# Side-chain swaps in a nanobody against a DUF4357 domain

The target is a DUF4357 domain-containing protein from Bacillota: MLLFMKRKSRKSGQVIEASCKRTNEGFVVLQGSHIETIDSESIPPGIKERRQRAKIDENGILQENILFRSPSYAAAFVIGGHVNGLVEWKTKDGVSLKEIENSEEN

The starting nanobody, numbered sequentially along its chain, is: QVKLQESGGGLVQPGGSLRLSCASSVPLSRFLSMGWYRQAPGKQRELVAGIIAEGKPVYADSVKGRFTISRDDAKNTVFLQMNSLTTEDTAVYYCNADVIVRGEEYYYWGQGTQVTVSS

This is the structural model for those sequences.
């Protein structure tokens, strides 16, 4: 399942977009995603470390696929801070991951 | 079940040192990461230093070179050595740990320990 995140960069003012794939093993942030380059003050330590060693080019474009075990960590990697990935990750039609998981409810 | 207990806070003069400790009721190997956050009055809580199981420690730019995070797995304890303290380091310091269970994040927080740096 492909999910998208779209937001305005606070540094550049440009709209940036990232994509991830929900898999059986977690959430893979895909190569080609635009990554916010500035950390927030409250960034989780594991996300800060992962961003420091990630292959990101001079334009903020991710040069590798990265697996995260939670949708919030995948979103936090893109944004550089704490976020609710269930709200931020959406299908191409704008359906949030939270809405999808509610409809899959058992 | 998981409990984190901070200690080592107190009053110190500028230029002084303190060592904070965070004792965990469970082995540190259960956590994806642990870290220290701080919050001064009227400010947002900020990451100070973090340590992860398979990575290098990370630090806020404001504390690099002055603070060192470390762990003692045998004692289930994480430490923050704070050197060259300034009045801007005055805050409540919180120990934090996280795990991921079935794709969901769970966070554990200590109650906090006050660090006051005053001349």
């Amino acid at each position: 399942m492909l999910l998208f995140m779209k937001r305005k960069s606070r540094k550049s003012g440009q709209v940036i977009e990232a994509s991830c794939k929900r898999t059986n093993e977690g959430f893979v942030v895909l190569q080609g995603s635009h990554i916010e380059t500035i950390d927030s003050e409250s960034i989780p330590p594991g996300i800060k470390e992962r961003r420091q060693r990630a292959k990101i080019d001079e334009n903020g474009i991710l040069q590798e696929n990265i697996l995260f075990r939670s949708p919030s960590y995948a979103a936090a990697f893109v944004i550089g801070g704490h976020v609710n990935g269930l709200v931020e990750w959406k299908t191409k039609d704008g359906v949030s991951l939270k809405e999808i998981e509610n409809s899959e409810e058992n | 079940q998981v409990k984190l207990q901070e200690s080592g806070g107190g009053l110190v003069q500028p230029g002084g040192s303190l060592r904070l400790s965070c004792a965990s009721s469970v082995p540190l190997s259960r956590f994806l990461s642990m870290g220290w956050y701080r919050q001064a009055p009227g400010k947002q809580r900020e990451l100070v230093a973090g340590i992860i199981a398979e990575g290098k420690p990370v630090y806020a730019d404001s504390v690099k070179g002055r603070f060192t995070i470390s762990r003692d797995d045998a004692k289930n304890t994480v430490f923050l050595q704070m050197n060259s303290l300034t009045t801007e380091d005055t805050a409540v310091y919180y120990c934090n740990a996280d795990v991921i269970v079935r794709g969901e994040e769970y966070y554990y927080w200590g109650q906090g320990t006050q660090v006051t740096v005053s001349s």

All structures and effects on binding described here are inferred by computation, and none has been measured.

Step 1. Binder Val58 goes to Ala and Gly103 to Phe, and the pair is predicted to reduce affinity. Val58, in CDR2, lies against Pro45, Lys48 and Glu49 on a target helix, while Gly103, in CDR3, only grazes the target's Arg69 to Pro71. The variant has no reliable pose, so lost packing at 58 and added bulk at 103 are both possible causes. The starting design stays.

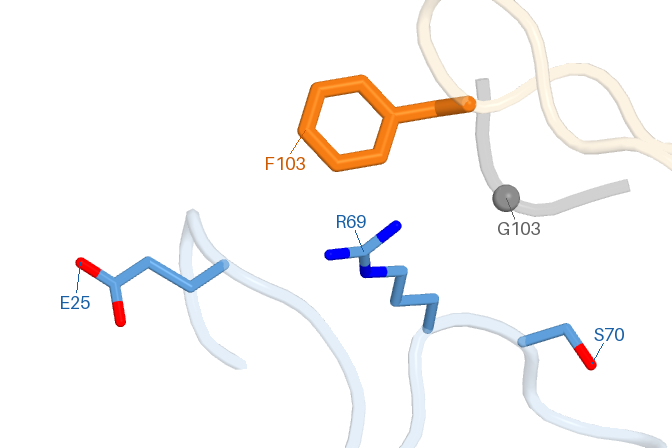
Gly103 to Phe, overlaid on the earlier pose near target Glu25, Arg69 and Ser70, with the old side chain gray, the new one orange and target residues blue. Only one of the repeated predictions is pictured each time, with dashes for its possible hydrogen bonds; the text goes by what most predictions agree on, which may be fewer bonds.

Step 2. Changing Ile52 to Val and Glu105 to Ser helps predicted binding. Val52, in CDR2, still packs against target Glu49, and Ser105, in CDR3, keeps the glutamate's hydrogen bond to target Ser70 and its contact with Tyr73. Smaller side chains do the same jobs, but the unchanged contacts don't say which swap matters. Both carry forward.

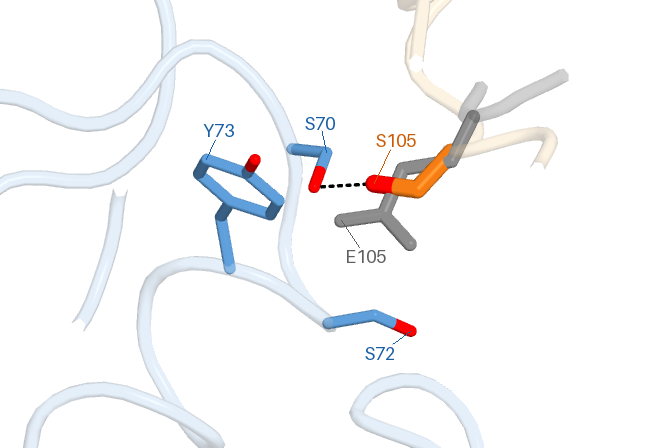
Glu105 to Ser, with target Ser70, Ser72 and Tyr73.

Step 3. The Gly50 to Ser mutant is expected to bind much less avidly than the best design so far. This CDR2 glycine just brushes target Pro45, and with serine the complex cannot be placed confidently. I suspect there is no room for even a small side chain, though the nanobody's own fold may also need glycine. Gly50 stays.

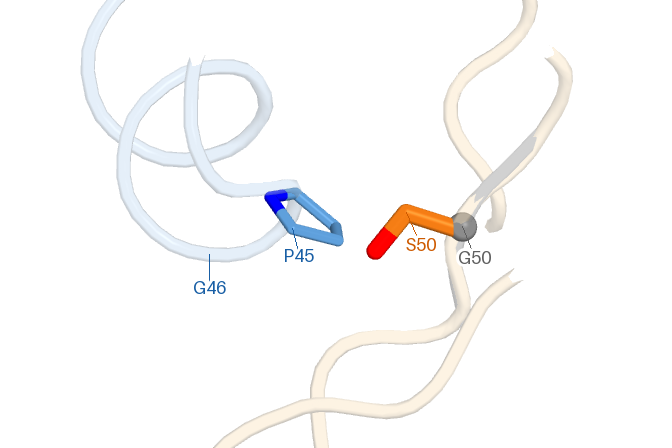
Gly50 to Ser, overlaid on the earlier pose beside target Pro45 and Gly46.

Step 4. With Leu32 to Val, Gly35 to Phe and Val58 to Phe in place, predicted binding falls sharply. In CDR1, Leu32 rests on target Tyr73 and Gly35 lies at the edge of target Pro45. Shortening the leucine could loosen its contact, while rings at 35 and 58 could crowd the proline's helix. No dependable pose remains to tell these apart, and all are dropped.

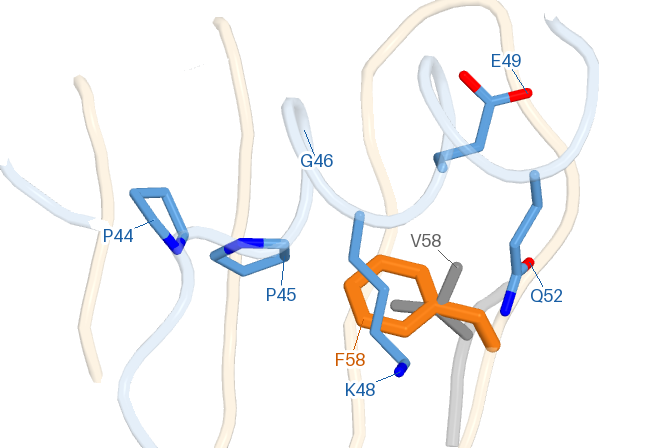
Val58 to Phe, overlaid on the earlier pose near target Pro45, Lys48 and Glu49.

Step 5. Ser33 to Thr with Lys56 to Asp is classed by the prediction as strongly affinity-reducing. Ser33, in CDR1, lightly touches target Pro45, Gly46 and Tyr73, and Lys56, in CDR2, is just within reach of target Glu49. The new pose is uncertain, but threonine adds a methyl in what may be a tight spot, and aspartate brings negative charge toward a glutamate. Neither is kept.

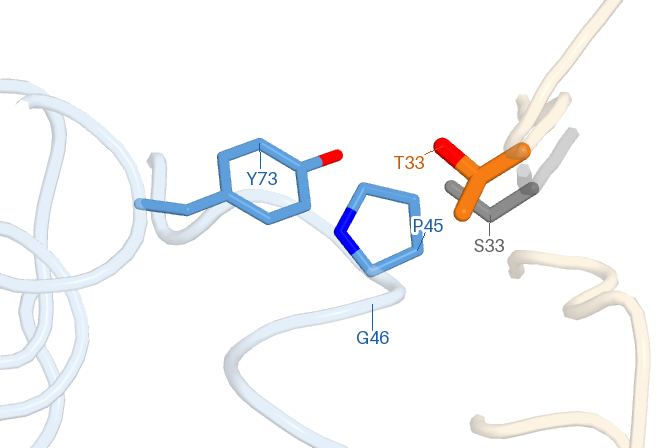
Ser33 to Thr, with target Pro45, Gly46 and Tyr73.

Step 6. The change of Val52 to Phe and Gly103 to Ala hurts computed binding. The phenylalanine reaches beyond target Glu49 to Pro45 and Gly46, while Ala103 keeps glycine's faint contacts and also grazes target Phe27. Touching more of the target is not enough here, perhaps because the ring fits poorly or the loop loses flexibility. Both are set aside.

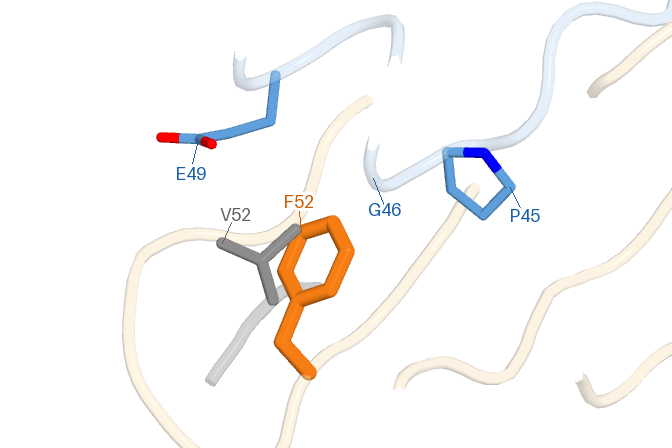
Val52 to Phe, with target Pro45, Gly46 and Glu49.

Step 7. A mutant carrying Glu54 to Asp, Val58 to Arg and Tyr107 to Arg is expected to bind far less avidly than the best design so far. Glu54, in CDR2, hardly meets target Glu49, but Val58 packs on the helix and Tyr107, in CDR3, on target His82. Long, charged arginines may be poor substitutes at those packing sites, particularly beside target Lys48. The model finds no convincing pose, and nothing carries forward.

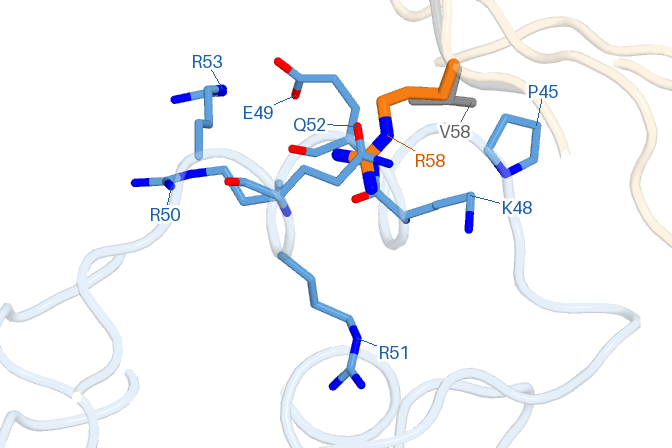
Val58 to Arg, overlaid on the earlier pose along the target stretch that includes Pro45, Lys48, Glu49 and Gln52.

Step 8. With Val58 to Ile, Ile100 to Leu and Ser105 to Asp, modelled binding drops steeply. These look mild, but each alters an existing contact: Val58 on the target helix, CDR3's Ile100 on target Arg69 and Ser70, and the hydrogen bond from Ser105 to that same serine. Shape may matter as much as chemical class, although without a trustworthy pose I can't single out a cause. All are discarded.

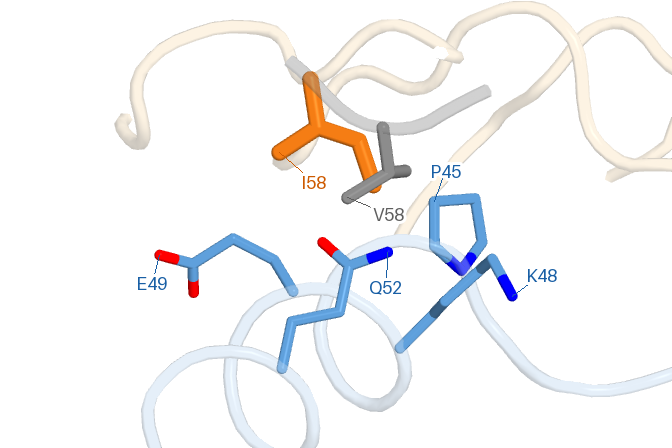
Val58 to Ile, with target Pro45, Lys48, Glu49 and Gln52.

Step 9. Ser33 to Tyr, Glu104 to Pro and Ser105 to Thr together have a predicted effect that is strongly affinity-reducing. Proline removes CDR3's Glu104 from beside the like-charged target Glu101, but it also constrains the backbone next to the hydrogen bond with target Ser70. Tyrosine may overfill the space near target Pro45, and threonine adds a branch at 105. The pose becomes unreliable, and the set is dropped.

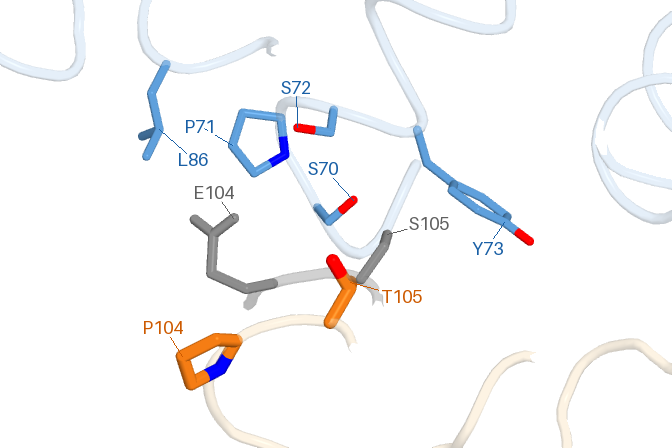
Ser105 to Thr and Glu104 to Pro, overlaid on the earlier pose near target Ser70, Tyr73 and Leu86.

Step 10. Changing Met34 to Arg, Gly55 to Ser and Tyr107 to Phe badly hurts predicted binding. Met34, in CDR1, and Gly55, in CDR2, only skim target Pro45 and Glu49 respectively, and phenylalanine retains the ring that meets target His82. With no credible pose, the contacts explain little. Methionine at this site usually points into a nanobody's core, so a buried charge is one possibility. None is retained.

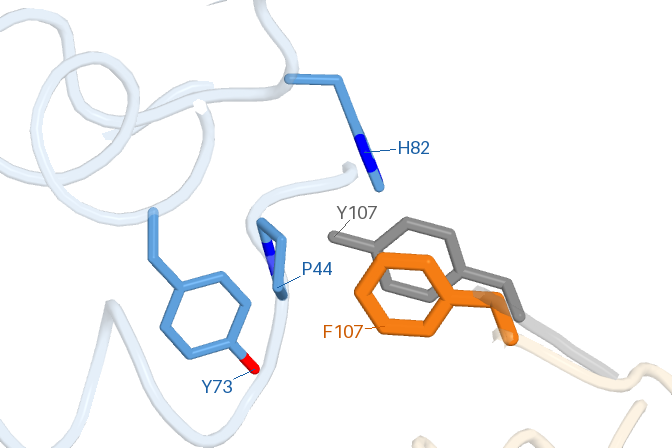
Tyr107 to Phe, overlaid on the earlier pose near target Pro44, Tyr73 and His82.

Step 11. The mutant with Val58 to Trp and Tyr107 to Gln is predicted to bind much less avidly than the best design so far. It puts a large indole where a compact valine meets the target helix and removes the ring lying against target His82. Either could account for the lack of a well-defined pose. Val58 and Tyr107 stay.

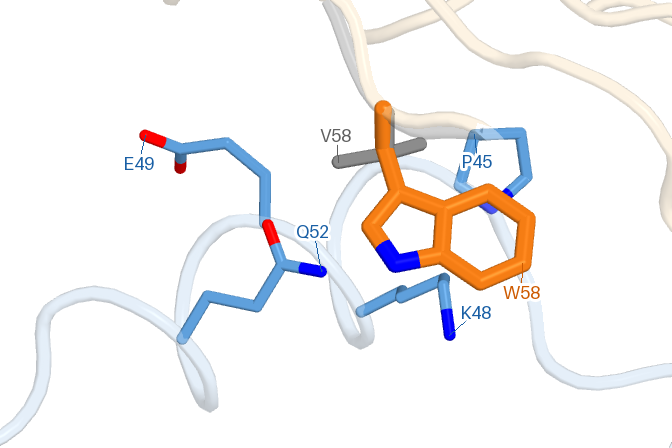
Val58 to Trp, overlaid on the earlier pose near target Pro45, Lys48, Glu49 and Gln52.

Step 12. With Gly103 to Arg in place, predicted binding rises. Where glycine only grazed target Arg69 to Pro71, arginine comes close to target Arg22. Like charges should repel, so this contact doesn't explain the gain. The swap is made alone, however, so the credit is its own, and it joins the best design so far.

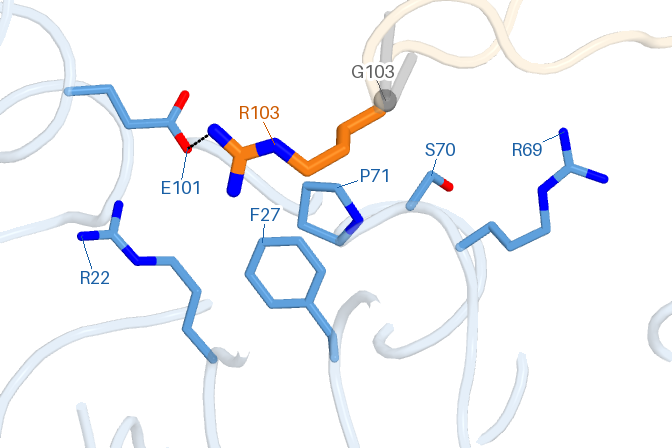
Gly103 to Arg, with target Arg22, Phe27, Arg69, Ser70, Pro71 and Glu101.

Step 13. Val52 to Gln is computed to be affinity-reducing. Glutamine keeps the contact with target Glu49 and adds Gly46, and elsewhere binder Glu104 no longer sits close to target Glu101. Neither offsets the loss. The longer side chain gains no hydrogen bond to the target, which suggests that a compact nonpolar group suits this spot better. Val52 stays.

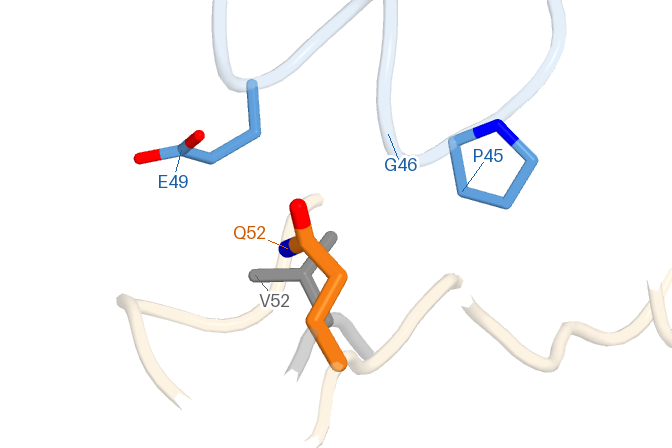
Val52 to Gln, with target Pro45, Gly46 and Glu49.

Step 14. The Glu54 to Asn change is about neutral for predicted binding. Asparagine gives up the glutamate's faint contact with target Glu49, which now packs and forms a salt bridge with binder Lys56. Binder Glu104 also loses its close approach to target Glu101. The charges look better arranged, yet no clear benefit follows, and the swap is not adopted here.

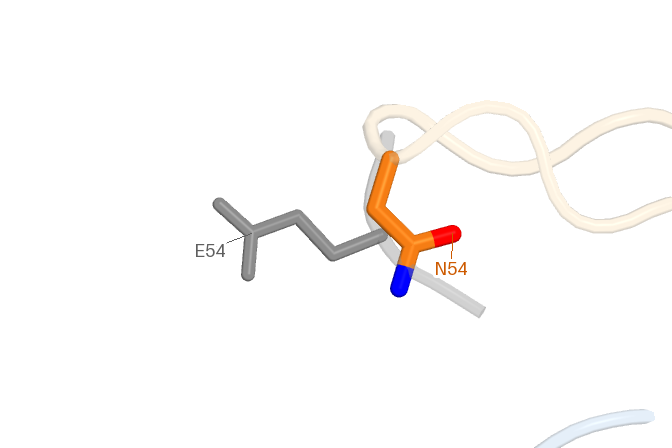
Glu54 to Asn, with no target residue near enough to be drawn.

Step 15. A mutant combining Ser33 to His, Gly35 to Asn and Val58 to Trp is expected to bind far less avidly than the best design so far. All enlarge side chains bordering target Pro45, and no secure pose emerges. Crowding around the proline is a reasonable reading, though the swaps can't be judged separately. They are all dropped.

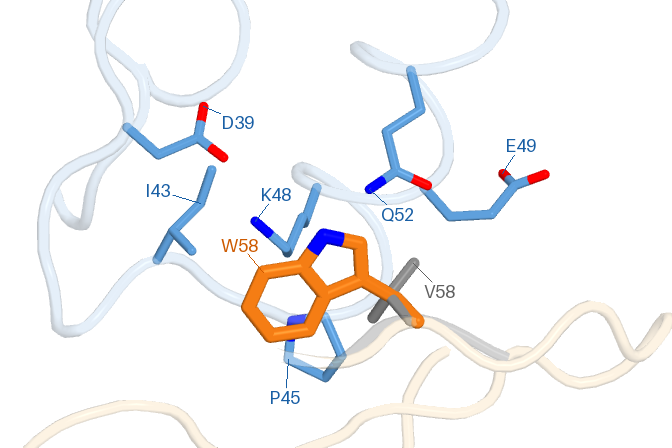
Val58 to Trp, overlaid on the earlier pose near target Ile43, Pro45, Lys48 and Glu49.

Step 16. With Val52 to Ile restoring the starting residue, computed binding falls. Both side chains pack on target Glu49, so the difference presumably lies in how the extra carbon fits. This suggests that valine contributed to the gain in step 2, and it agrees with the results for the larger phenylalanine and glutamine. Val52 is retained.

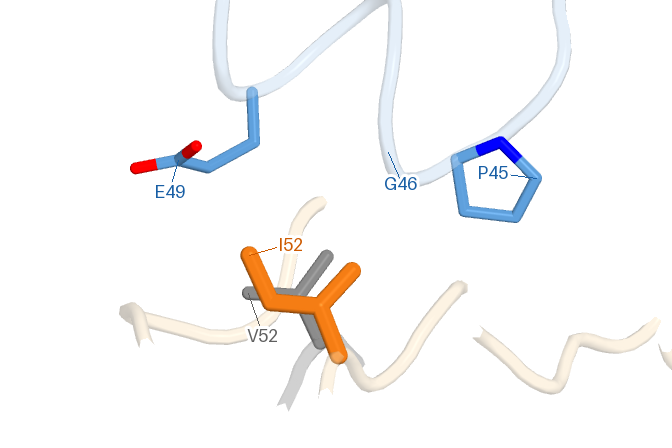
Val52 to Ile, with target Pro45, Gly46 and Glu49.

Step 17. Tyr107 to Leu is classed as affinity-reducing in the model. Tyrosine packs against target His82, whereas leucine scarcely reaches it. Being hydrophobic seems insufficient here, and the tyrosine's length or flat face probably makes the contact. Tyr107 stays.

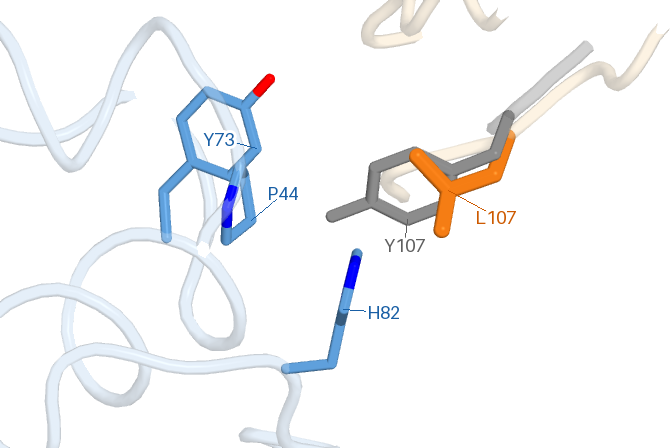
Tyr107 to Leu, with target Pro44, Tyr73 and His82.

Step 18. Changing Leu28 to Ile, Glu54 to Asn and Glu104 to Arg helps predicted binding. Position 28, in CDR1, has no stable target contact before or after, and Asn54 has none either. Arg104 replaces the like-charge pairing at target Glu101 with a salt bridge and packs on target Leu86. Since Asn54 alone was about neutral, the charge reversal is the likeliest cause, though it is not isolated. All carry forward.

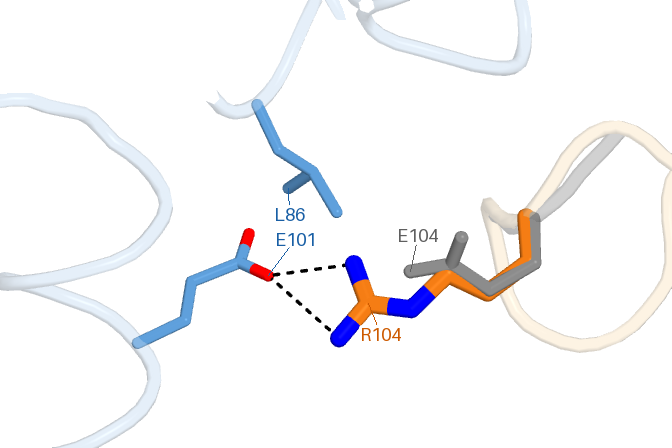
Glu104 to Arg, with target Leu86 and Glu101.

The best design overall is the one from step 18, carrying Ile28, Val52, Asn54, Arg103, Arg104 and Ser105: QVKLQESGGGLVQPGGSLRLSCASSVPISRFLSMGWYRQAPGKQRELVAGIVANGKPVYADSVKGRFTISRDDAKNTVFLQMNSLTTEDTAVYYCNADVIVRRRSYYYWGQGTQVTVSS

It is predicted to bind far better than the start, with moderate confidence in the interface. In this model, binder Arg103 hydrogen-bonds to the backbone of target Thr23 and Asn24 and packs on Phe27, which may explain why it helps despite the nearby target Arg22.

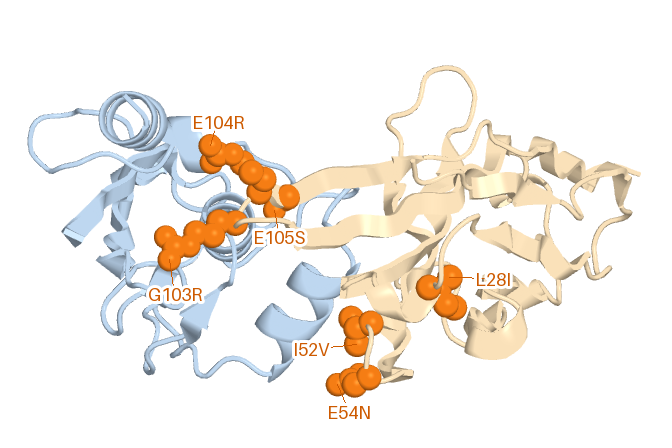
The final complex, with the target pale blue, the binder pale orange and side chains that differ from the start as orange spheres.

Around the target's Pro45 helix, the predictions favor small binder residues: Gly50, a compact Val52 on target Glu49 and, less certainly, Ser33, Gly35 and Val58, which were changed only in combinations. The binder's framework supports this patch, with Tyr37 and Leu47 hydrogen-bonding to the backbone of target Ile43 and Glu41 respectively. On the other side, binder Leu32 and Asp98 hold target Tyr73, while Ile100 and the small, polar Ser105 meet target Ser70. Of these, Tyr37, Leu47 and Asp98 were never varied.

In CDR3, the predictions also favor tyrosine at 107 against target His82, arginine at 103 reaching the target's Thr23 and Asn24, and probably a positive side chain at 104 facing target Glu101. They argue against adding bulk near target Pro45, lengthening binder residue 52 or trading away the tyrosine at 107.